# Side-chain changes in a helical minibinder against phospholipase A2

A loop methionine stands out in the site considered here on a tetrapod phospholipase A2, a surface that also presents aromatic rings, several lysines and a glutamate. The binder, 74 residues long, meets it with two helices. All structures and binding outcomes below are computed, and would need to be confirmed by experiment.

Target sequence: MAPTLLRLLALALALSQGSCTEAQLDELIRLHTFTHGLANFSSYGCHCGPGTQGAPMDKIDKCCHSHDCCYNKAQVFGCTPGSHTYRYLNLGTKVKCVKTRDRCEKMTCECDNKMAKCFRKYLPMYNPQLQSFTEAPCYGPRPFC

Starting binder: MSPEEIAYLKRRRQEFHEQMVPLLSIILALHAELKKSSSKKERARLERQIKEYMRRIHEVFAKLEAVQDKLDQQ

Structure prediction before any mutation:
Amino acid sequence: MAPTLLRLLALALALSQGSCTEAQLDELIRLHTFTHGLANFSSYGCHCGPGTQGAPMDKIDKCCHSHDCCYNKAQVFGCTPGSHTYRYLNLGTKVKCVKTRDRCEKMTCECDNKMAKCFRKYLPMYNPQLQSFTEAPCYGPRPFC
Amino acid sequence: MSPEEIAYLKRRRQEFHEQMVPLLSIILALHAELKKSSSKKERARLERQIKEYMRRIHEVFAKLEAVQDKLDQQ
């Protein structure tokens, strides 16, 4: 019993130890949408998650395309947005990025927070059929940034 | 807008959203068939069908967007 419980606890800790950047994005989405967070959006449509091709499938997918553009802008400024950690304050109906001297932390937080707010706005139109769509062929013109 | 107009637009938005459901089901089924197919002829046929249903979804999405744009003016 005790060795099995320790193994389950260790496995649970290993499974919950994503990158700090992944955990912070997951929390921002949870705070804005009251959903299961990143799991609902990590492979959604054509642009949420690893996909970057084709026309967005809906407004939520457009949120992700805009987020991709936001990260590209940060990269032009010399940032690596997937690697920066940041801090934010939950002010009830608003979430604000904590003031920082680090431009890359600021830009990354603003990109993530903007996307989470976009998700909240369009959450009523969330389509579960798109939740794992990134393996499907994504056709149509990819919008410019 | 009046409350009646807002309610009408929300119903239209829901109707368009619901129109996407069967189209997405067809696309997902066709994609599953494409992943299993090794025949060049069969793969080309499936890709044409997927493109046609994707075109239909984008048309429905454009209508949904127009409705949502009006609602966003609130």

Each variant changes the binder and is compared with the template, the best design so far.

## 1. His17→Trp and His58→Asp

Together, His17→Trp and His58→Asp are predicted to destabilize the complex greatly. In the template, His17 rests on target Met125 and hydrogen-bonds to its backbone, while His58 touches target Ala55. The variant cannot be placed reliably; either the bulkier ring or a negative charge near target Asp58 could be responsible.

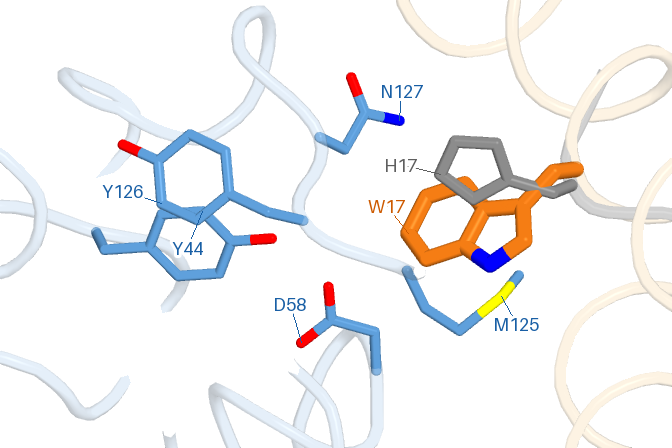
His17→Trp overlaid on the template pose near target Met125 and Tyr126, with the old side chain gray, the new one orange and target residues blue. These views use one predicted model apiece and draw its polar contacts as dashes; the text goes by what most predictions agree on, which may be fewer bonds.

## 2. His17→Tyr and Phe61→Gln

Computed binding falls sharply with His17→Tyr and Phe61→Gln. The template's Phe61 lies against target Met57, Asp58, Lys59 and Lys62, a patch that polar glutamine probably covers poorly. No dependable structure emerges, and losing the His17 hydrogen bond may also contribute.

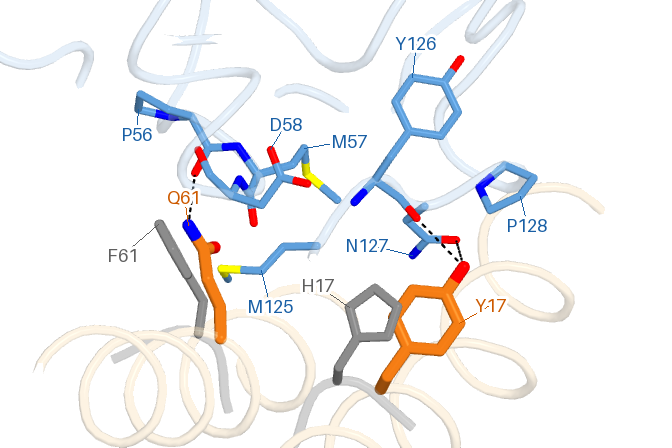
Phe61→Gln and His17→Tyr with target Met57, Asp58 and Met125.

## 3. Phe61→Trp and Gln68→Leu

The calculation strongly disfavors Phe61→Trp with Gln68→Leu, leaving the binding geometry uncertain. Tryptophan may be too large for the space phenylalanine fills. Alternatively, leucine may suit the polar ends of target Lys59 and Tyr122 less well than Gln68, which touches both residues.

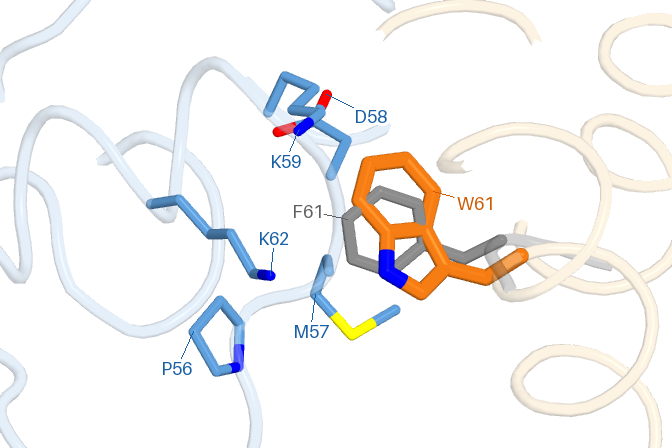
Phe61→Trp overlaid on the template pose beside target Met57, Lys59 and Lys62.

## 4. Lys51→Ala and Asp72→Gln

The variant carrying Lys51→Ala and Asp72→Gln ranks far worse and has no well-defined placement. Template Lys51 leans on target Tyr139, and Asp72 forms a salt bridge with target Lys121 and a hydrogen bond with target Tyr122. Shortening one and neutralizing the other plausibly loosens helix 2 at two distant points.

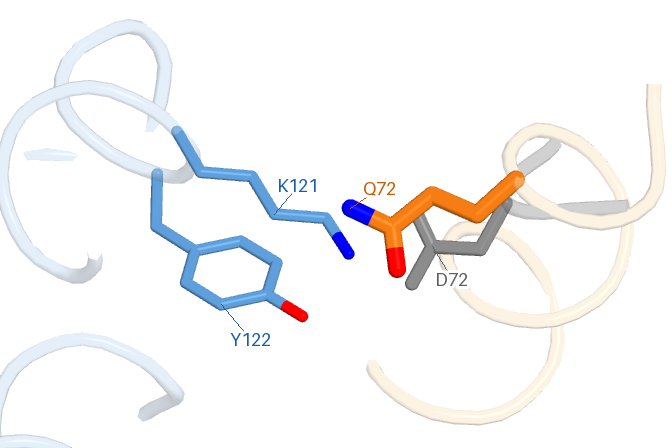
Asp72→Gln overlaid on the template pose with target Lys121 and Tyr122.

## 5. Glu33→Gln and Lys51→Arg

Glu33→Gln and Lys51→Arg are predicted to stabilize the complex, and both enter the template. Arginine keeps the contact with target Tyr139, and its flat guanidinium group may suit the ring better than lysine does. Binder position 33 has no persistent target contact before or after, although removing its charge could matter indirectly.

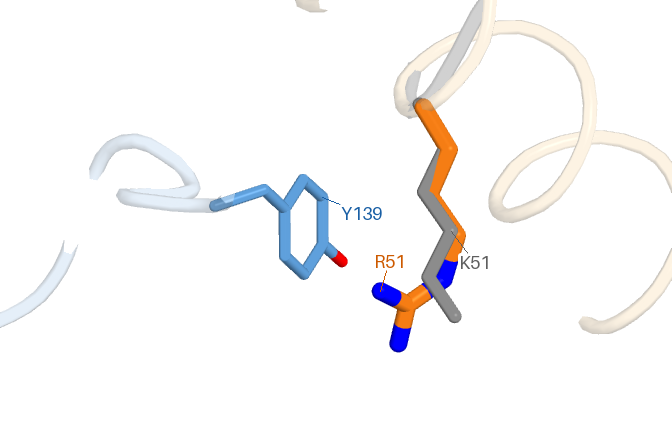
Lys51→Arg beside target Tyr139.

## 6. Ser25→Asn and Arg51→Val

With Ser25→Asn and Arg51→Val, computed binding goes down. Serine hydrogen-bonds to target Gln129, which asparagine only grazes; valine still reaches target Tyr139. Binder Leu28 gains contact with target Gln129, but Val21 loses its backbone hydrogen bond to that residue, and Leu64 leaves target Met125. The lost hydrogen bonds may explain the decline, as may valine's smaller surface.

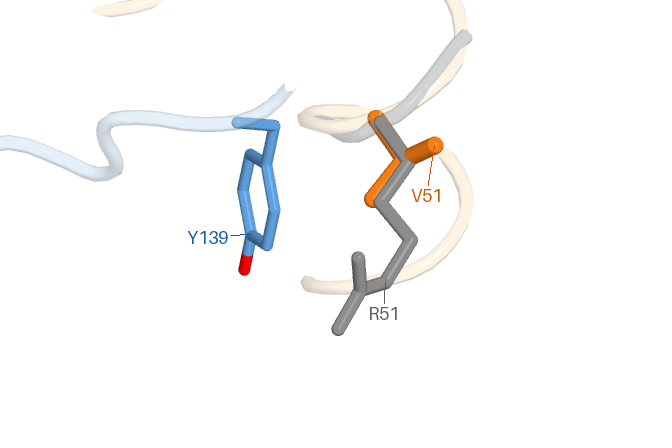
Arg51→Val beside target Tyr139.

## 7. Val21→Ser and His58→Phe

Combining Val21→Ser with His58→Phe is heavily disfavored by the calculation, which finds no convincing arrangement. In the current template, His58 touches target Ala55 and hydrogen-bonds to the backbone of target Tyr139, a bond phenylalanine cannot make. Val21 bonds to target Gln129 through its backbone, which serine retains, though serine may weaken the helix.

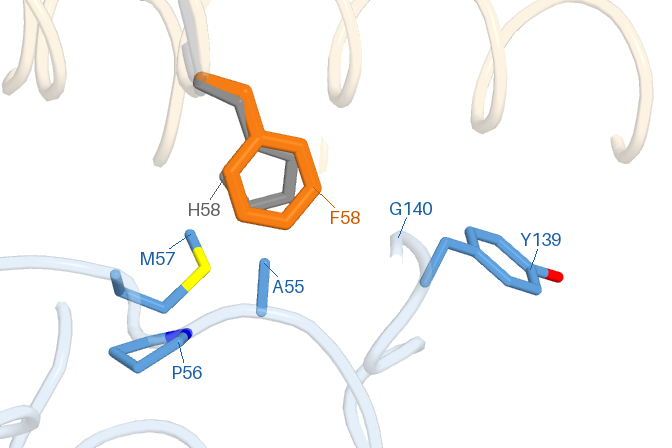
His58→Phe overlaid on the template pose near target Ala55 and Tyr139.

## 8. Lys35→Ala and Arg51→Lys

Lys35→Ala paired with Arg51→Lys ranks far worse, with no trustworthy model of the complex. Alanine cannot keep the salt bridge from Lys35 to target Glu135. That seems the likelier cause, since lysine at 51 already contacts target Tyr139 in the starting design, but this variant does not separate the two.

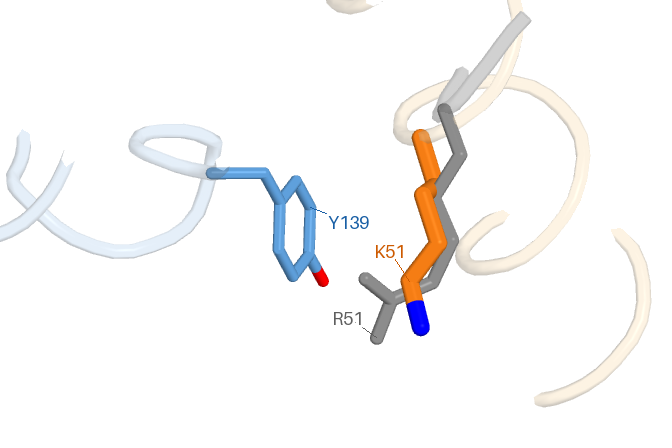
Arg51→Lys beside target Tyr139.

## 9. Met54→Leu and Leu64→Tyr

A large destabilization is predicted for Met54→Leu with Leu64→Tyr. Template Met54 and Leu64 nestle against target Met57 and Met125, respectively. Branched leucine or bulky tyrosine might fit these hydrophobic contacts badly, but the variant's position is too uncertain to tell.

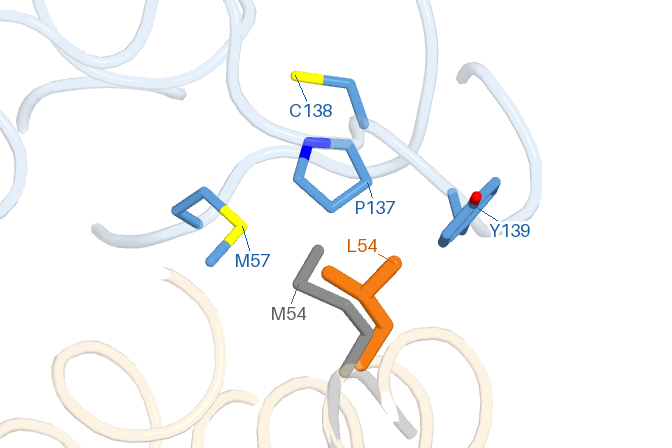
Met54→Leu overlaid on the template pose near target Met57 and Tyr139.

## 10. Lys35→Arg

Lys35→Arg alone sends computed binding steeply down. The salt bridge to target Glu135 disappears, and arginine finds no lasting partner. Positive charge thus appears insufficient here; lysine's length and compact tip probably matter too.

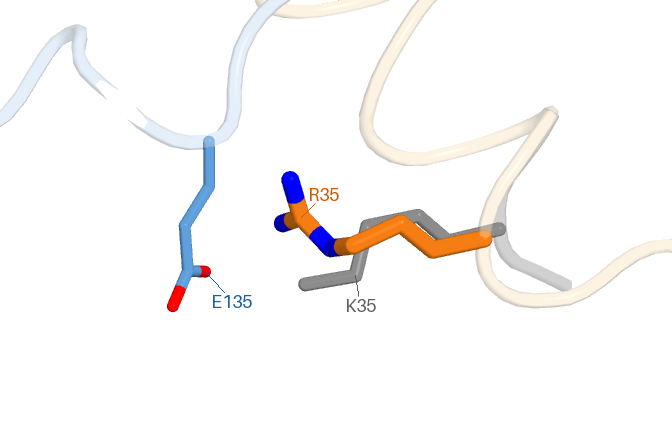
Lys35→Arg with target Glu135.

## 11. Val21→Lys and Val60→Ala

The calculation strongly favors Val21→Lys with Val60→Ala, and both are carried forward. Lys21 keeps the backbone hydrogen bond to target Gln129, binder position 60 still lacks a consistent contact, and Asp72 loses its hydrogen bond to target Tyr122. These contacts do not explain the gain. One possibility is that lysine and alanine both suit a helix better than β-branched valine.

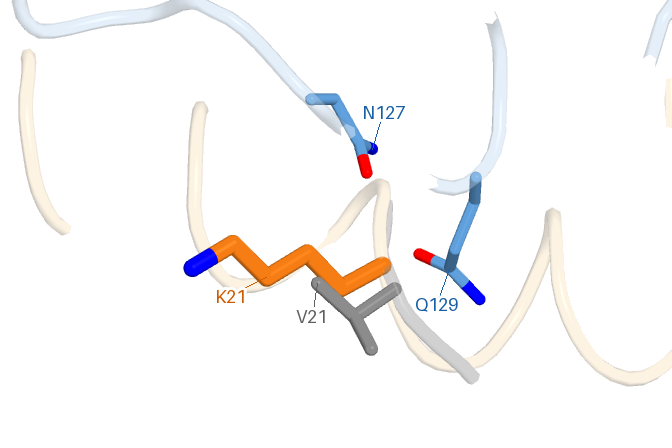
Val21→Lys near target Asn127 and Gln129.

## 12. Ile57→Tyr

Computed binding goes up with Ile57→Tyr, which joins the template. Like isoleucine, tyrosine lies against target Met57, but it also hydrogen-bonds to that residue's backbone. Loops often leave backbone groups available, and satisfying one plausibly supplies the gain. Meanwhile, target Gln129 gains contact with binder Leu28 while losing binder Leu24 and the Lys21 backbone bond.

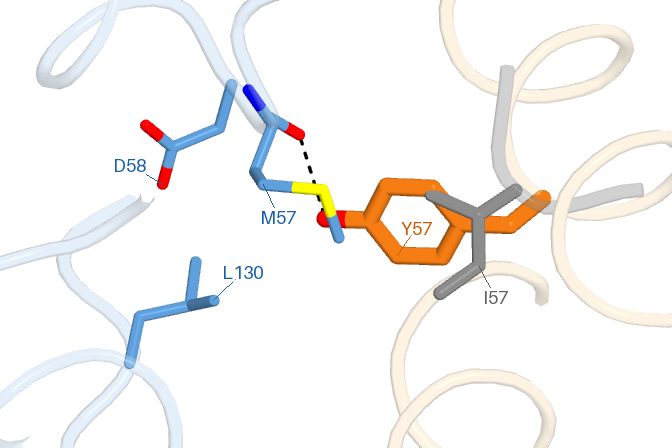
Ile57→Tyr with target Met57, Asp58 and Leu130.

## 13. Ser25→Thr

Ser25→Thr leaves computed binding essentially unchanged, so the template keeps serine. Both small hydroxyl side chains hydrogen-bond to target Gln129, and the extra methyl group apparently adds little.

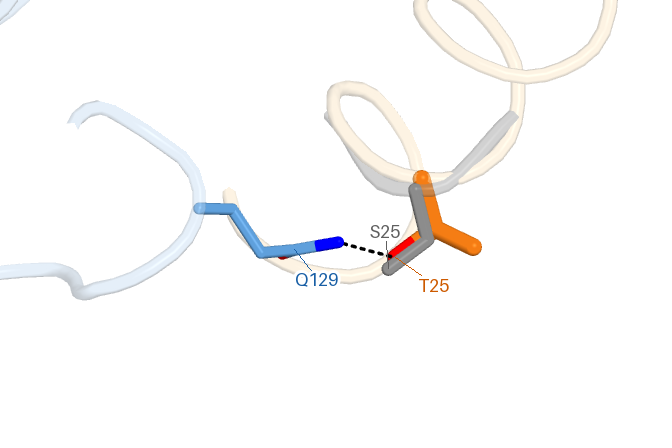
Ser25→Thr beside target Gln129.

## 14. Tyr57→Gln and Phe61→Leu

The pair Tyr57→Gln and Phe61→Leu ranks worse. Glutamine preserves the hydrogen bond to the backbone of target Met57 but not the packing. Leucine touches target Asp58 and Lys59 while giving up target Met57 and Lys62. New contacts, from binder Met20 to target Asp58 and binder Glu65 to target Lys59, apparently cannot make up for the two lost rings.

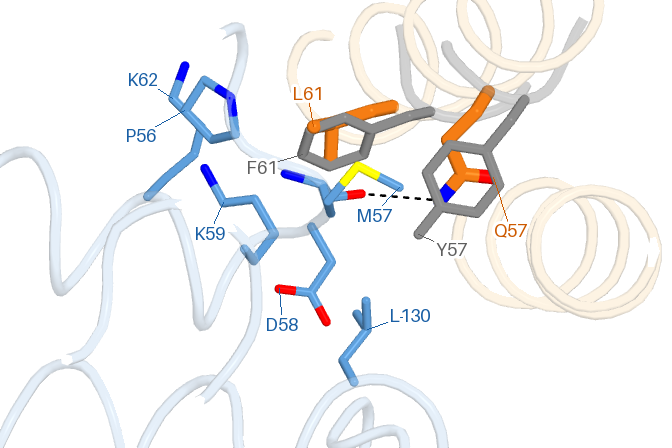
Phe61→Leu and Tyr57→Gln around target Met57, Asp58, Lys59 and Lys62.

## 15. Ile50→Arg and His58→Tyr

Ile50→Arg and His58→Tyr are predicted to destabilize the complex severely, and no reliable binding mode remains. Template Ile50 sits on target Pro137 and Tyr139, and His58 now touches target Ala55 and Met57. A charge on the first patch or a larger ring on the second could be at fault.

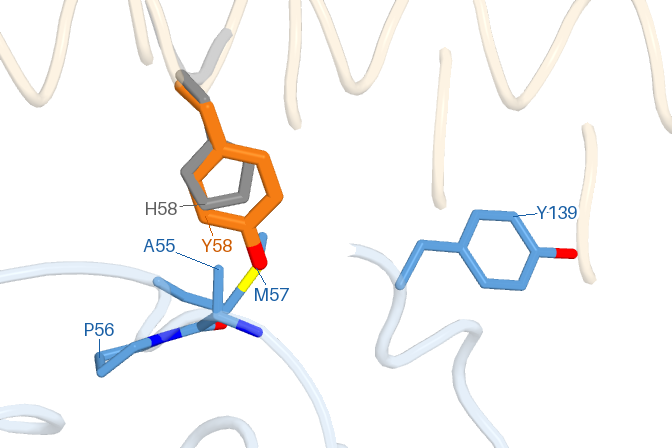
His58→Tyr overlaid on the template pose near target Ala55, Met57 and Tyr139.

## 16. Lys35→Gly

Lys35→Gly is strongly disfavored by the calculation. The salt bridge to target Glu135 vanishes and the binder shifts. Its His31 loses a hydrogen bond to that glutamate's backbone, Leu24 leaves target Phe133, and Ile50 leaves target Pro137. Together with the arginine result, this suggests that lysine anchors the binder to this loop, though glycine may also loosen the helix.

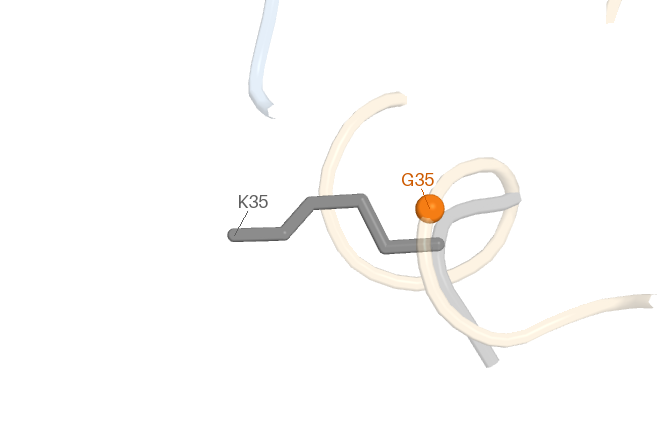
Lys35→Gly, with the template binder overlaid on the variant's pose.

## 17. Ser25→Thr and Gln49→Glu

With Ser25→Thr and Gln49→Glu, the variant ranks about level with the template, and neither change is kept. Threonine again hydrogen-bonds to target Gln129, which regains contact with binder Leu24. Neither side chain at binder position 49 engages the target steadily, which may explain why the added charge is tolerated.

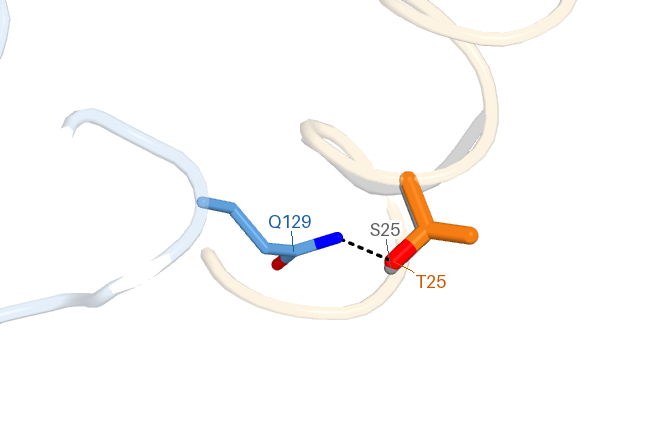
Ser25→Thr with target Gln129.

## The final design and what the target prefers

Variant 12 is the best overall and ranks far better than the start. It carries Val21→Lys, Glu33→Gln, Lys51→Arg, Ile57→Tyr and Val60→Ala, and its interface is predicted with confidence.

Final binder: MSPEEIAYLKRRRQEFHEQMKPLLSIILALHAQLKKSSSKKERARLERQIREYMRRYHEAFAKLEAVQDKLDQQ

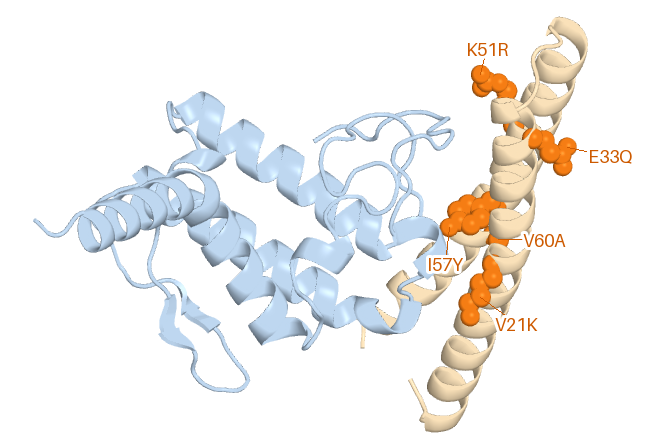
The final complex, with the target pale blue, the binder pale orange and side chains that differ from the start as orange spheres.

Around target Met57, the predictions favor hydrophobic and aromatic cover from binder Met54, Tyr57, His58 and Phe61, with the tyrosine also bonding to the loop backbone. Along the target loop from Glu135 to Tyr139, they favor lysine specifically at binder position 35, alongside His31, hydrophobic Ile50 and probably arginine at 51.

Target Gln129 appears best served by a small hydroxyl residue, serine or threonine, at binder position 25. Binder Leu24 and Leu28 cover target Phe133, binder Arg13, His17 and Leu64 meet target Met125, and the binder's acidic Glu65 and Asp72 pair with target Lys59, Lys62 and Lys121. Lys21 and Ala60 are favored as a pair, perhaps for helix stability.

The calculations argue most directly against replacing Lys35. They also disfavor every variant that alters binder His17, His58 or Phe61, including those with larger rings, although each of those changes comes with a second one and cannot be blamed alone.